How does a small protein grip a site that mixes exposed strand backbone, oily side chains and acidic groups? Each calls for different chemistry, and a single fold must put it all in place. The target is an AMP-binding enzyme C-terminal domain-containing protein from Bilateria, and the binder is a 90-residue minibinder. All structures here are computer models, and the effects on binding are predicted from them, not measured.

Target sequence: MLKVDYHDAVFVVGALDETLILRGMRYHPIDIENSVMRAHKRIAECAVFTWTNLLVVVAELDGPETEALDLVALITNTVLEEHHLIVGIVVIADPGTVPINSRGEKQRMHLRDGFLADQLDPIYVAYNM

Starting binder: GSSNFPKYAIKIEGEYKGKKSLVKISIKAKDKESIREETYTIKAKMSFKEILELILKVIENKEKIKGAKSIDEVVKIIKEIIEEVKKENQ

Predicted starting complex, target first:
């Protein structure tokens, strides 16, 4: 059993239209990403970050682009059920979109920079308020 | 203000890759004390940049949307935002 004590996650139970991220709480990106990765075999890679107090999930689809819509619902439901977090934006992208350095480390801030600069060229984007 | 106004949810979706996407904006209104839901869908052609700007403007107008008295008022607000985004990107 792996327990990670340097990250904190805040769960909101019941009030789905409220945000808690501005309260200085930490979440564990790798735990969310691993849950998403386990949810579907065609998700080749997954990275999360925050933007404007929204949780953003970028998932690489290794398969037909027609599957992108089904993945959005799967990702949002998985994250809600397992982490009690509302996903604000889902980005479905081609394999290779998540920058990974030579040590296998996800470069989440580089990904966020690319997202904001319209450089990801996504297959599909969904936003929930 | 009255606390009996409906709660609204907005979903913005787009297929996007090297082409203008037909973006679907779904607006749902649910009465505070009932199970009844109303849904309205807007379709517009928007680029990825325009979708991000739309999201930002929806966030900026969150209080105006929350204070709306009907789904028709929210739809009007969203259509106005879409027009602003498109004008700014001409």
């Amino acid at each position: 059993m792996l327990k990670v004590d340097y990250h904190d996650a805040v769960f909101v139970v019941g009030a789905l239209d409220e945000t808690l991220i501005l309260r200085g709480m930490r979440y564990h990106p790798i735990d969310i990403e691993n849950s998403v990765m386990r949810a579907h075999k065609r998700i080749a890679e997954c990275a999360v970050f925050t933007w404007t107090n929204l949780l953003v999930v970028v998932a690489e689809l290794d398969g037909p682009e027609t599957e992108a819509l089904d993945l959005v619902a799967l990702i949002t439901n998985t994250v809600l059920e397992e982490h009690h977090l509302i996903v604000g934006i889902v980005v479905i992208a081609d394999p290779g979109t998540v920058p990974i350095n030579s040590r296998g480390e996800k470069q989440r801030m580089h990904l966020r920079d690319g997202f904001l600069a319209d450089q990801l060229d996504p297959i599909y984007v969904a936003y929930n308020m | 203000g009255s606390s009996n106004f409906p709660k609204y949810a907005i979903k913005i979706e787009g297929e996007y890759k090297g082409k203008k996407s037909l973006v679907k904006i779904s607006i749902k209104a649910k009465d505070k004390e009932s199970i009844r839901e109303e849904t309205y869908t807007i379709k517009a052609k928007m680029s990825f940049k325009e979708i991000l700007e739309l999201i930002l403007k929806v966030i900026e107008n969150k209080e105006k949307i929350k204070g709306a008295k009907s789904i028709d008022e929210v739809v009007k607000i969203i259509k106005e935002i879409i027009e602003e985004v498109k004008k700014e990107n001409q």

At the start, the binder's first strand and the following loop pair with target residues I123 to M129, while its first helix covers target W51, L54 and F115. Replacements always refer to the binder.

## Round 1: loop and helix

What happens with E15F, K17R, F48Y and K66F together? E15 rests against target Y124, K17 pairs with target E65 and D94, F48 lies among target F115, D118, P122 and V125, and K66 has no lasting contact.

The result is a far better predicted binder and becomes the best design so far. F15 and R17 keep the Y124 contact and the salt bridges, Y48 hydrogen-bonds to the target's F115 backbone, and F66 reaches target M129. The added contacts may help, but no replacement can be credited alone.

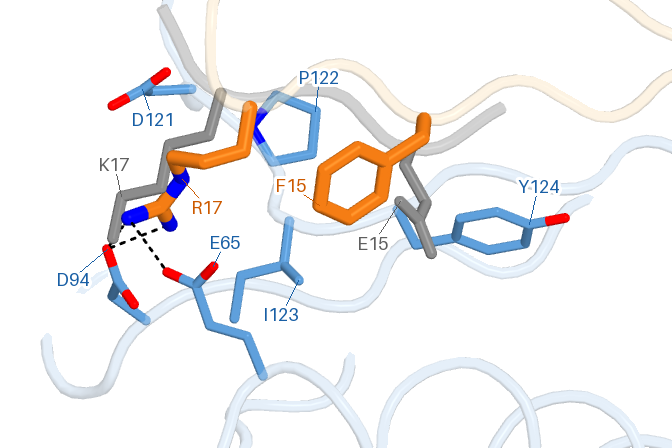
K17R and E15F near target E65, D94 and Y124, with old side chains gray, new ones orange and target residues blue. In every panel, a dashed line is a polar contact in that particular model; the text goes by what most predictions agree on, which may be fewer bonds.

## Round 2: the second strand

Does S26L matter, when S26 makes no regular contact with the target?

It is predicted to be helpful and is kept. L26 makes no such contact either, but the binder repositions: F15 takes over from G14 in pairing with target V125, and Y16 meets target A68 and I123. The effect is presumably indirect, perhaps through the binder's own packing.

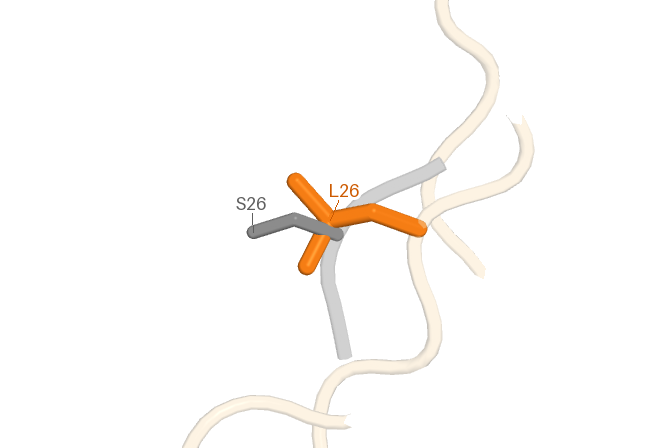
S26L, with no target residue close enough to draw.

## Round 3: two helix positions

How do L56K and F66L fare? L56 touches target W51 and T52, and in this model F66 touches target A15.

The pair is predicted to be harmless, with no gain, and is not kept. K56 only grazes those neighbors and L66 has no stable partner, suggesting that neither original contact is essential.

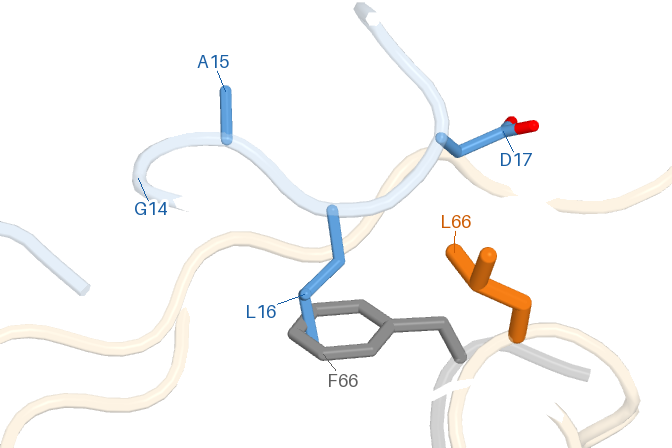
F66L with target G14, A15, L16 and D17.

## Round 4: around the target's tryptophan

What about L52Q with L56F? L52 sits against target W51, F115 and L116, and L56 against W51 and T52.

This is a much poorer predicted binder, so it is dropped. Q52 hydrogen-bonds to the F115 backbone but loses W51, which F56 still touches. A polar amide may suit this oily patch badly, though the bulkier F56 could share the blame.

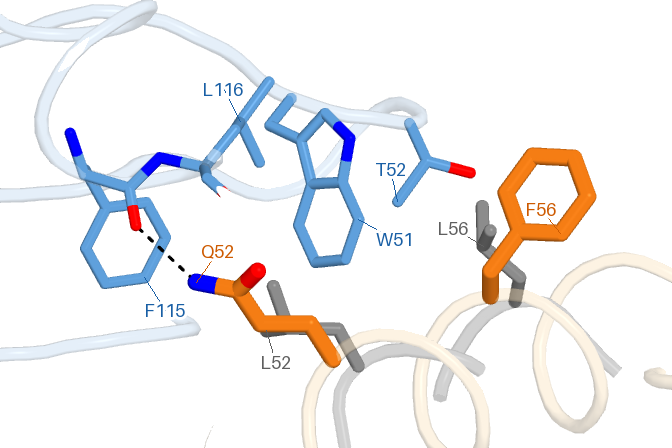
L52Q and L56F with target W51, T52, F115 and L116.

## Round 5: strand and helix

Where do Y8N, K11L, Y48L and V58L lead? Y8 and K11 only brush the target, Y48 hydrogen-bonds to the target's F115 backbone, and V58 touches target M129.

They are predicted to be very harmful and are discarded. N8 and L11 remain marginal and L58 keeps M129, but L48 loses the hydrogen bond. That loss is a plausible cause, although four replacements blur the picture.

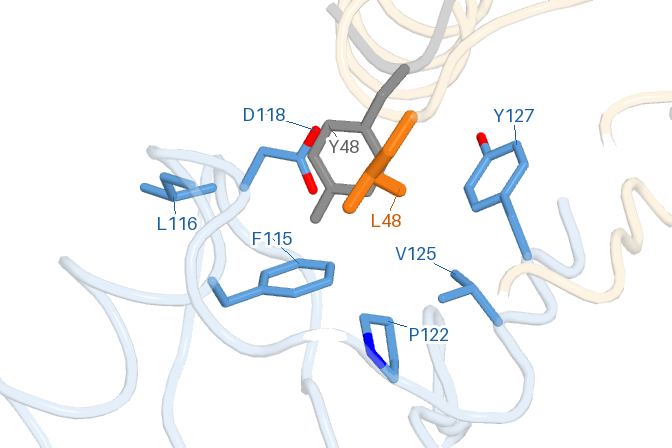
Y48L with target F115, D118, P122 and V125.

## Round 6: along the helix

Is L56W with K62S an improvement? L56 contacts target W51 and T52, while K62 has no consistent partner.

The design is a far poorer predicted binder and is set aside. W56 retains only T52, S62 stays unengaged, and binder Y16 loses target A68 and I123. The large indole may push the binder out of position.

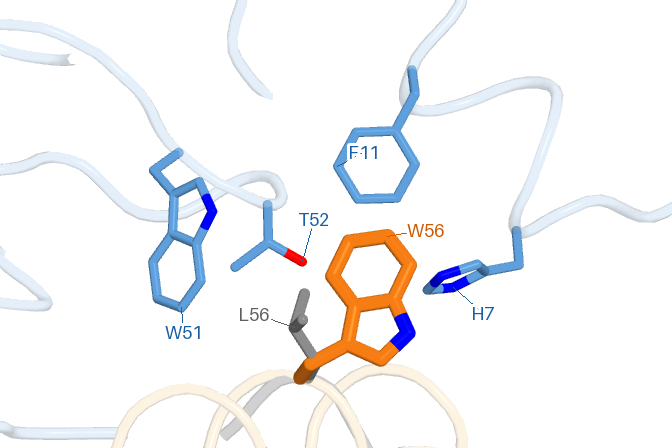
L56W with target W51 and T52.

## Round 7: two smaller side chains

What follows from Y16F and I59V? Y16 nestles among target A68, I123 and Y124, and I59 meets target T52 and L54.

The predicted harm is large, and neither is kept. F16 moves to target P122 and V125, and V59 to target Y127. Losing either the hydroxyl or some reach could explain the rearrangement.

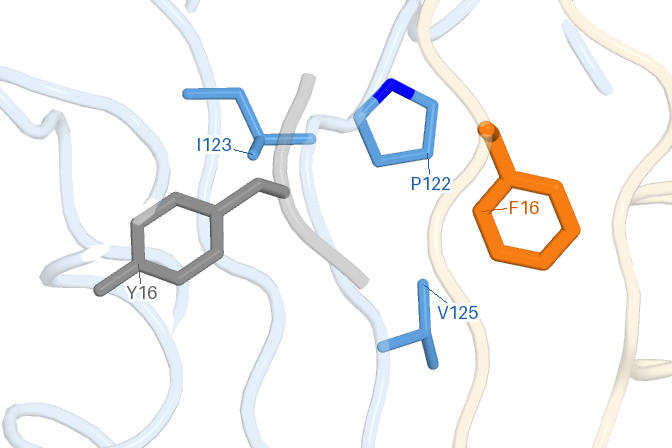
Y16F with target P122, I123 and V125, the old binder overlaid on the new pose.

## Round 8: two lysines

Do K11L and K43E make a difference? K11 skims target Y127 and N128, and K43 has no persistent contact.

They are predicted to be harmful and are left behind. Neither position changes partners, though binder R17 loses target P122. The contacts offer no clear explanation.

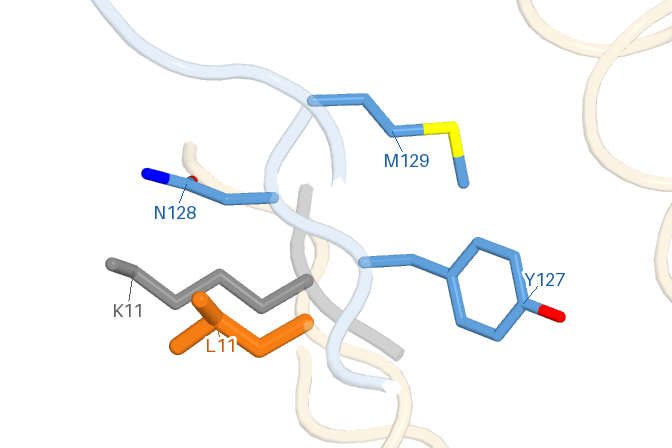
K11L with target Y127, N128 and M129.

## Round 9: across the interface

What comes of K11V, I12N, Y16E and Y48L? K11 is peripheral, I12 lies against target Y127, Y16 touches target A68, I123 and Y124, and Y48 bonds to the target's F115 backbone.

A much poorer predicted binder results and is rejected. V11 stays peripheral and N12 hydrogen-bonds to Y127, but E16 keeps only Y124 and L48 loses F115. Giving up both tyrosines probably contributes.

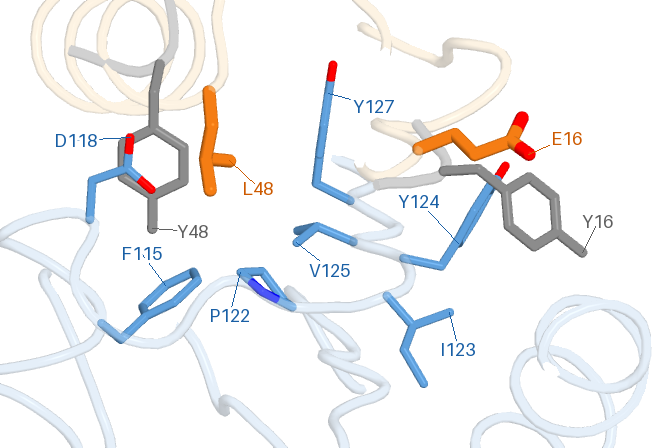
Y16E and Y48L with target F115, P122, Y124 and V125.

## Round 10: two phenylalanines

How does F15Y with F66L turn out? F15 pairs with target V125 through its backbone, and F66 touches target A15.

The combination is predicted to be harmful and is not adopted. Y15 keeps the pairing and presses against V125, while L66 just brushes target L16. Since F66L was tolerated alongside L56K, suspicion falls on the added hydroxyl, without proof.

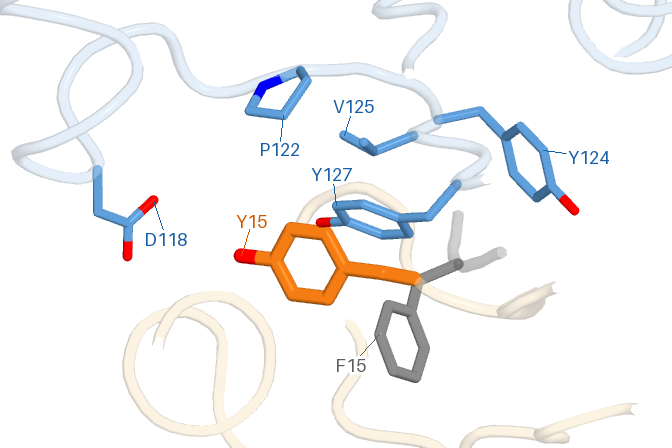
F15Y with target P122, Y124 and V125.

## Round 11: the start of the loop

What do G14K and F15I do? G14 lightly touches target Y124 to A126, and F15 pairs with the target's V125 backbone.

They make a far poorer predicted binder and are dropped. K14 takes over the pairing, I15 meets Y124, and binder Y16 is displaced toward target P122 and V125. The loop may need glycine's flexibility, or may fit a branched residue poorly.

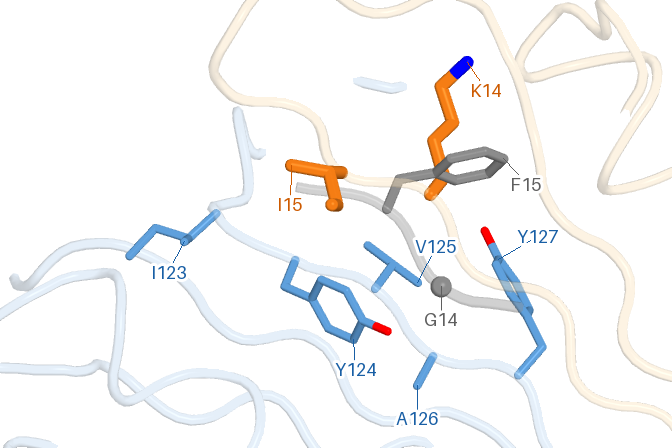
G14K and F15I with target I123 to Y127.

## Round 12: position 48

What does Y48L do alone? Y48 contacts target F115 and D118 and hydrogen-bonds to the F115 backbone.

It is predicted to be very harmful and is discarded. L48 keeps both neighbors and adds target P122 and V125, but its side chain cannot hydrogen-bond. A ring with a polar group seems to matter more here than extra oily contact.

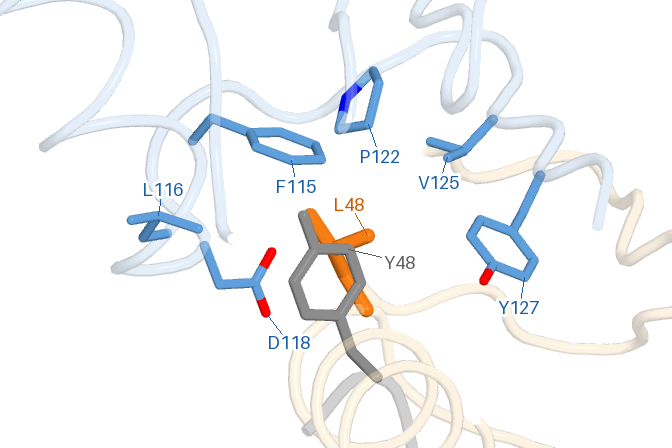
Y48L with target F115, D118, P122 and V125.

## Round 13: branched side chains

How does the binder take Y16V and V58I? Y16 touches target A68, I123 and Y124, and V58 touches target M129.

It becomes a much poorer predicted binder, so both are abandoned. I58 keeps M129, while V16 lies against target P122 and pairs with the I123 backbone. Valine is probably too short to fill tyrosine's place.

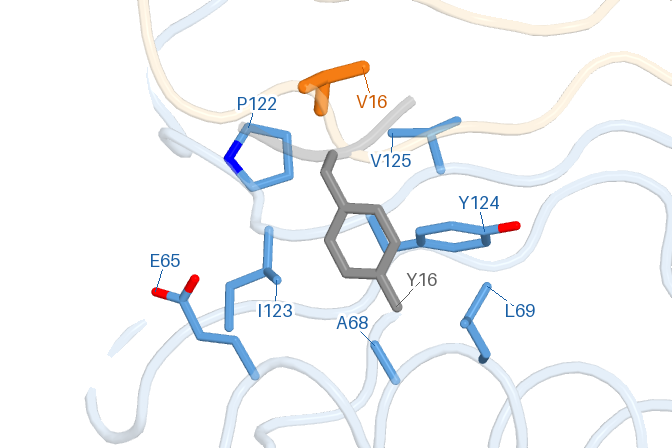
Y16V with target A68, P122, I123 and Y124.

## Round 14: position 17

What is the effect of R17G? R17 forms salt bridges with target E65, D94 and D121, and backbone hydrogen bonds with D121 and I123.

This replacement is predicted to be severely harmful and is not kept. G17 merely grazes target P122, and neighboring loop contacts also disappear. Arginine likely anchors the loop by matching the acidic cluster.

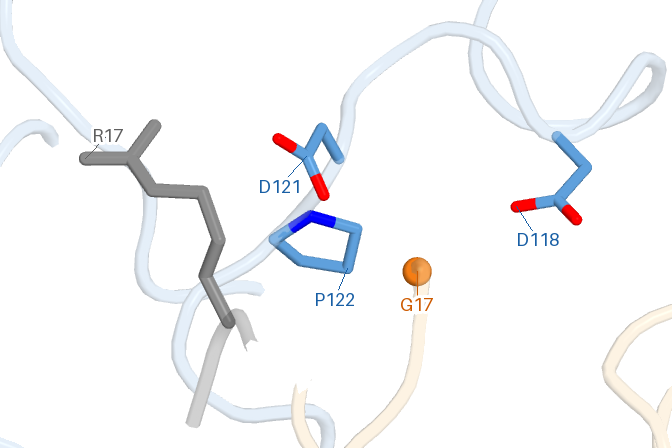
R17G with target D118, D121 and P122, the old binder overlaid on the new pose.

## Round 15: in and before the helix

What happens with S47N and I59M? S47 has no regular target partner, and I59 rests against target T52 and L54.

The pair is predicted to be helpful and joins the best design so far. N47 remains unengaged, M59 keeps the same neighbors, and binder K11 gains target N128. Flexible methionine may fit more comfortably, but the contacts leave the cause open.

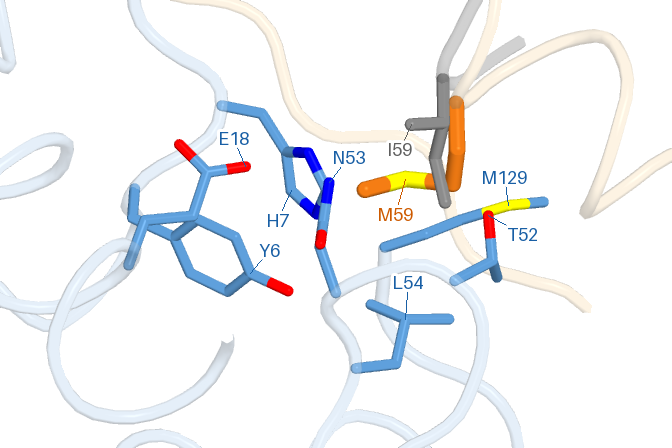
I59M with target T52, N53 and L54.

## Round 16: two rings

What about Y48H and F66Y? Y48 bonds to the target's F115 backbone, and F66 here only brushes target M129.

This is a better predicted binder, and both are kept. H48 hydrogen-bonds to the backbones of target F115 and L116, and Y66 to that of M129. Both rings offer polar groups to exposed backbone, so either may supply the gain.

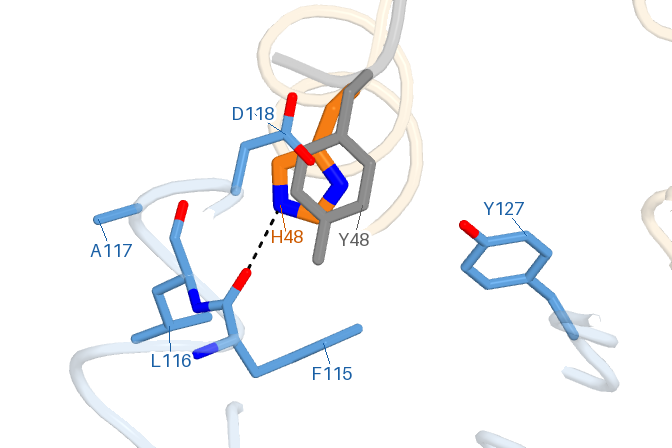
Y48H with target F115, L116 and D118.

## The resulting design

The best design overall comes from round 16 and carries E15F, K17R, S26L, S47N, F48H, I59M and K66Y. It is a far better predicted binder than the start, with a confidently modelled interface.

Final binder: GSSNFPKYAIKIEGFYRGKKSLVKILIKAKDKESIREETYTIKAKMNHKEILELILKVMENKEKIYGAKSIDEVVKIIKEIIEEVKKENQ

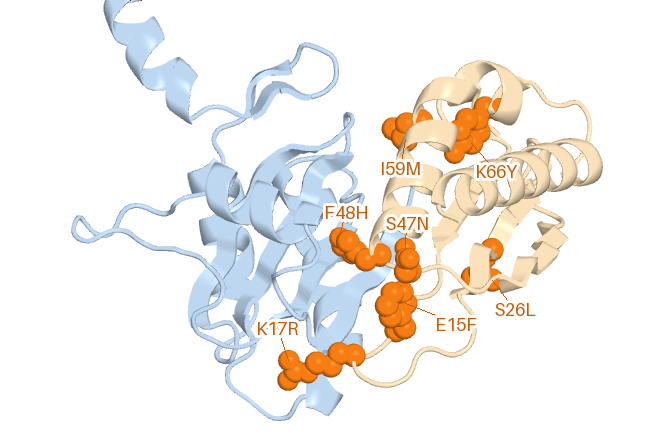
The final complex, with the target pale blue, the binder pale orange and side chains that differ from the start as orange spheres.

## What this target wants

The predictions favor a binder that pairs its backbone with target I123 to M129, using I10, I12, F15 and R17. The clearest side-chain preferences are arginine at 17, facing target E65, D94 and D121, and a hydrogen-bonding ring at 48, facing the target's F115 backbone. Leucine at 26 helps without direct contact.

Evidence from combined replacements also favors glycine at 14, phenylalanine at 15, tyrosine at 16 and 66, and oily residues at 52 and 59 over target W51 and L54. The predictions argue against glycine at 17 and leucine at 48 and, less certainly, against shrinking Y16, making 52 polar or putting a large ring at 56.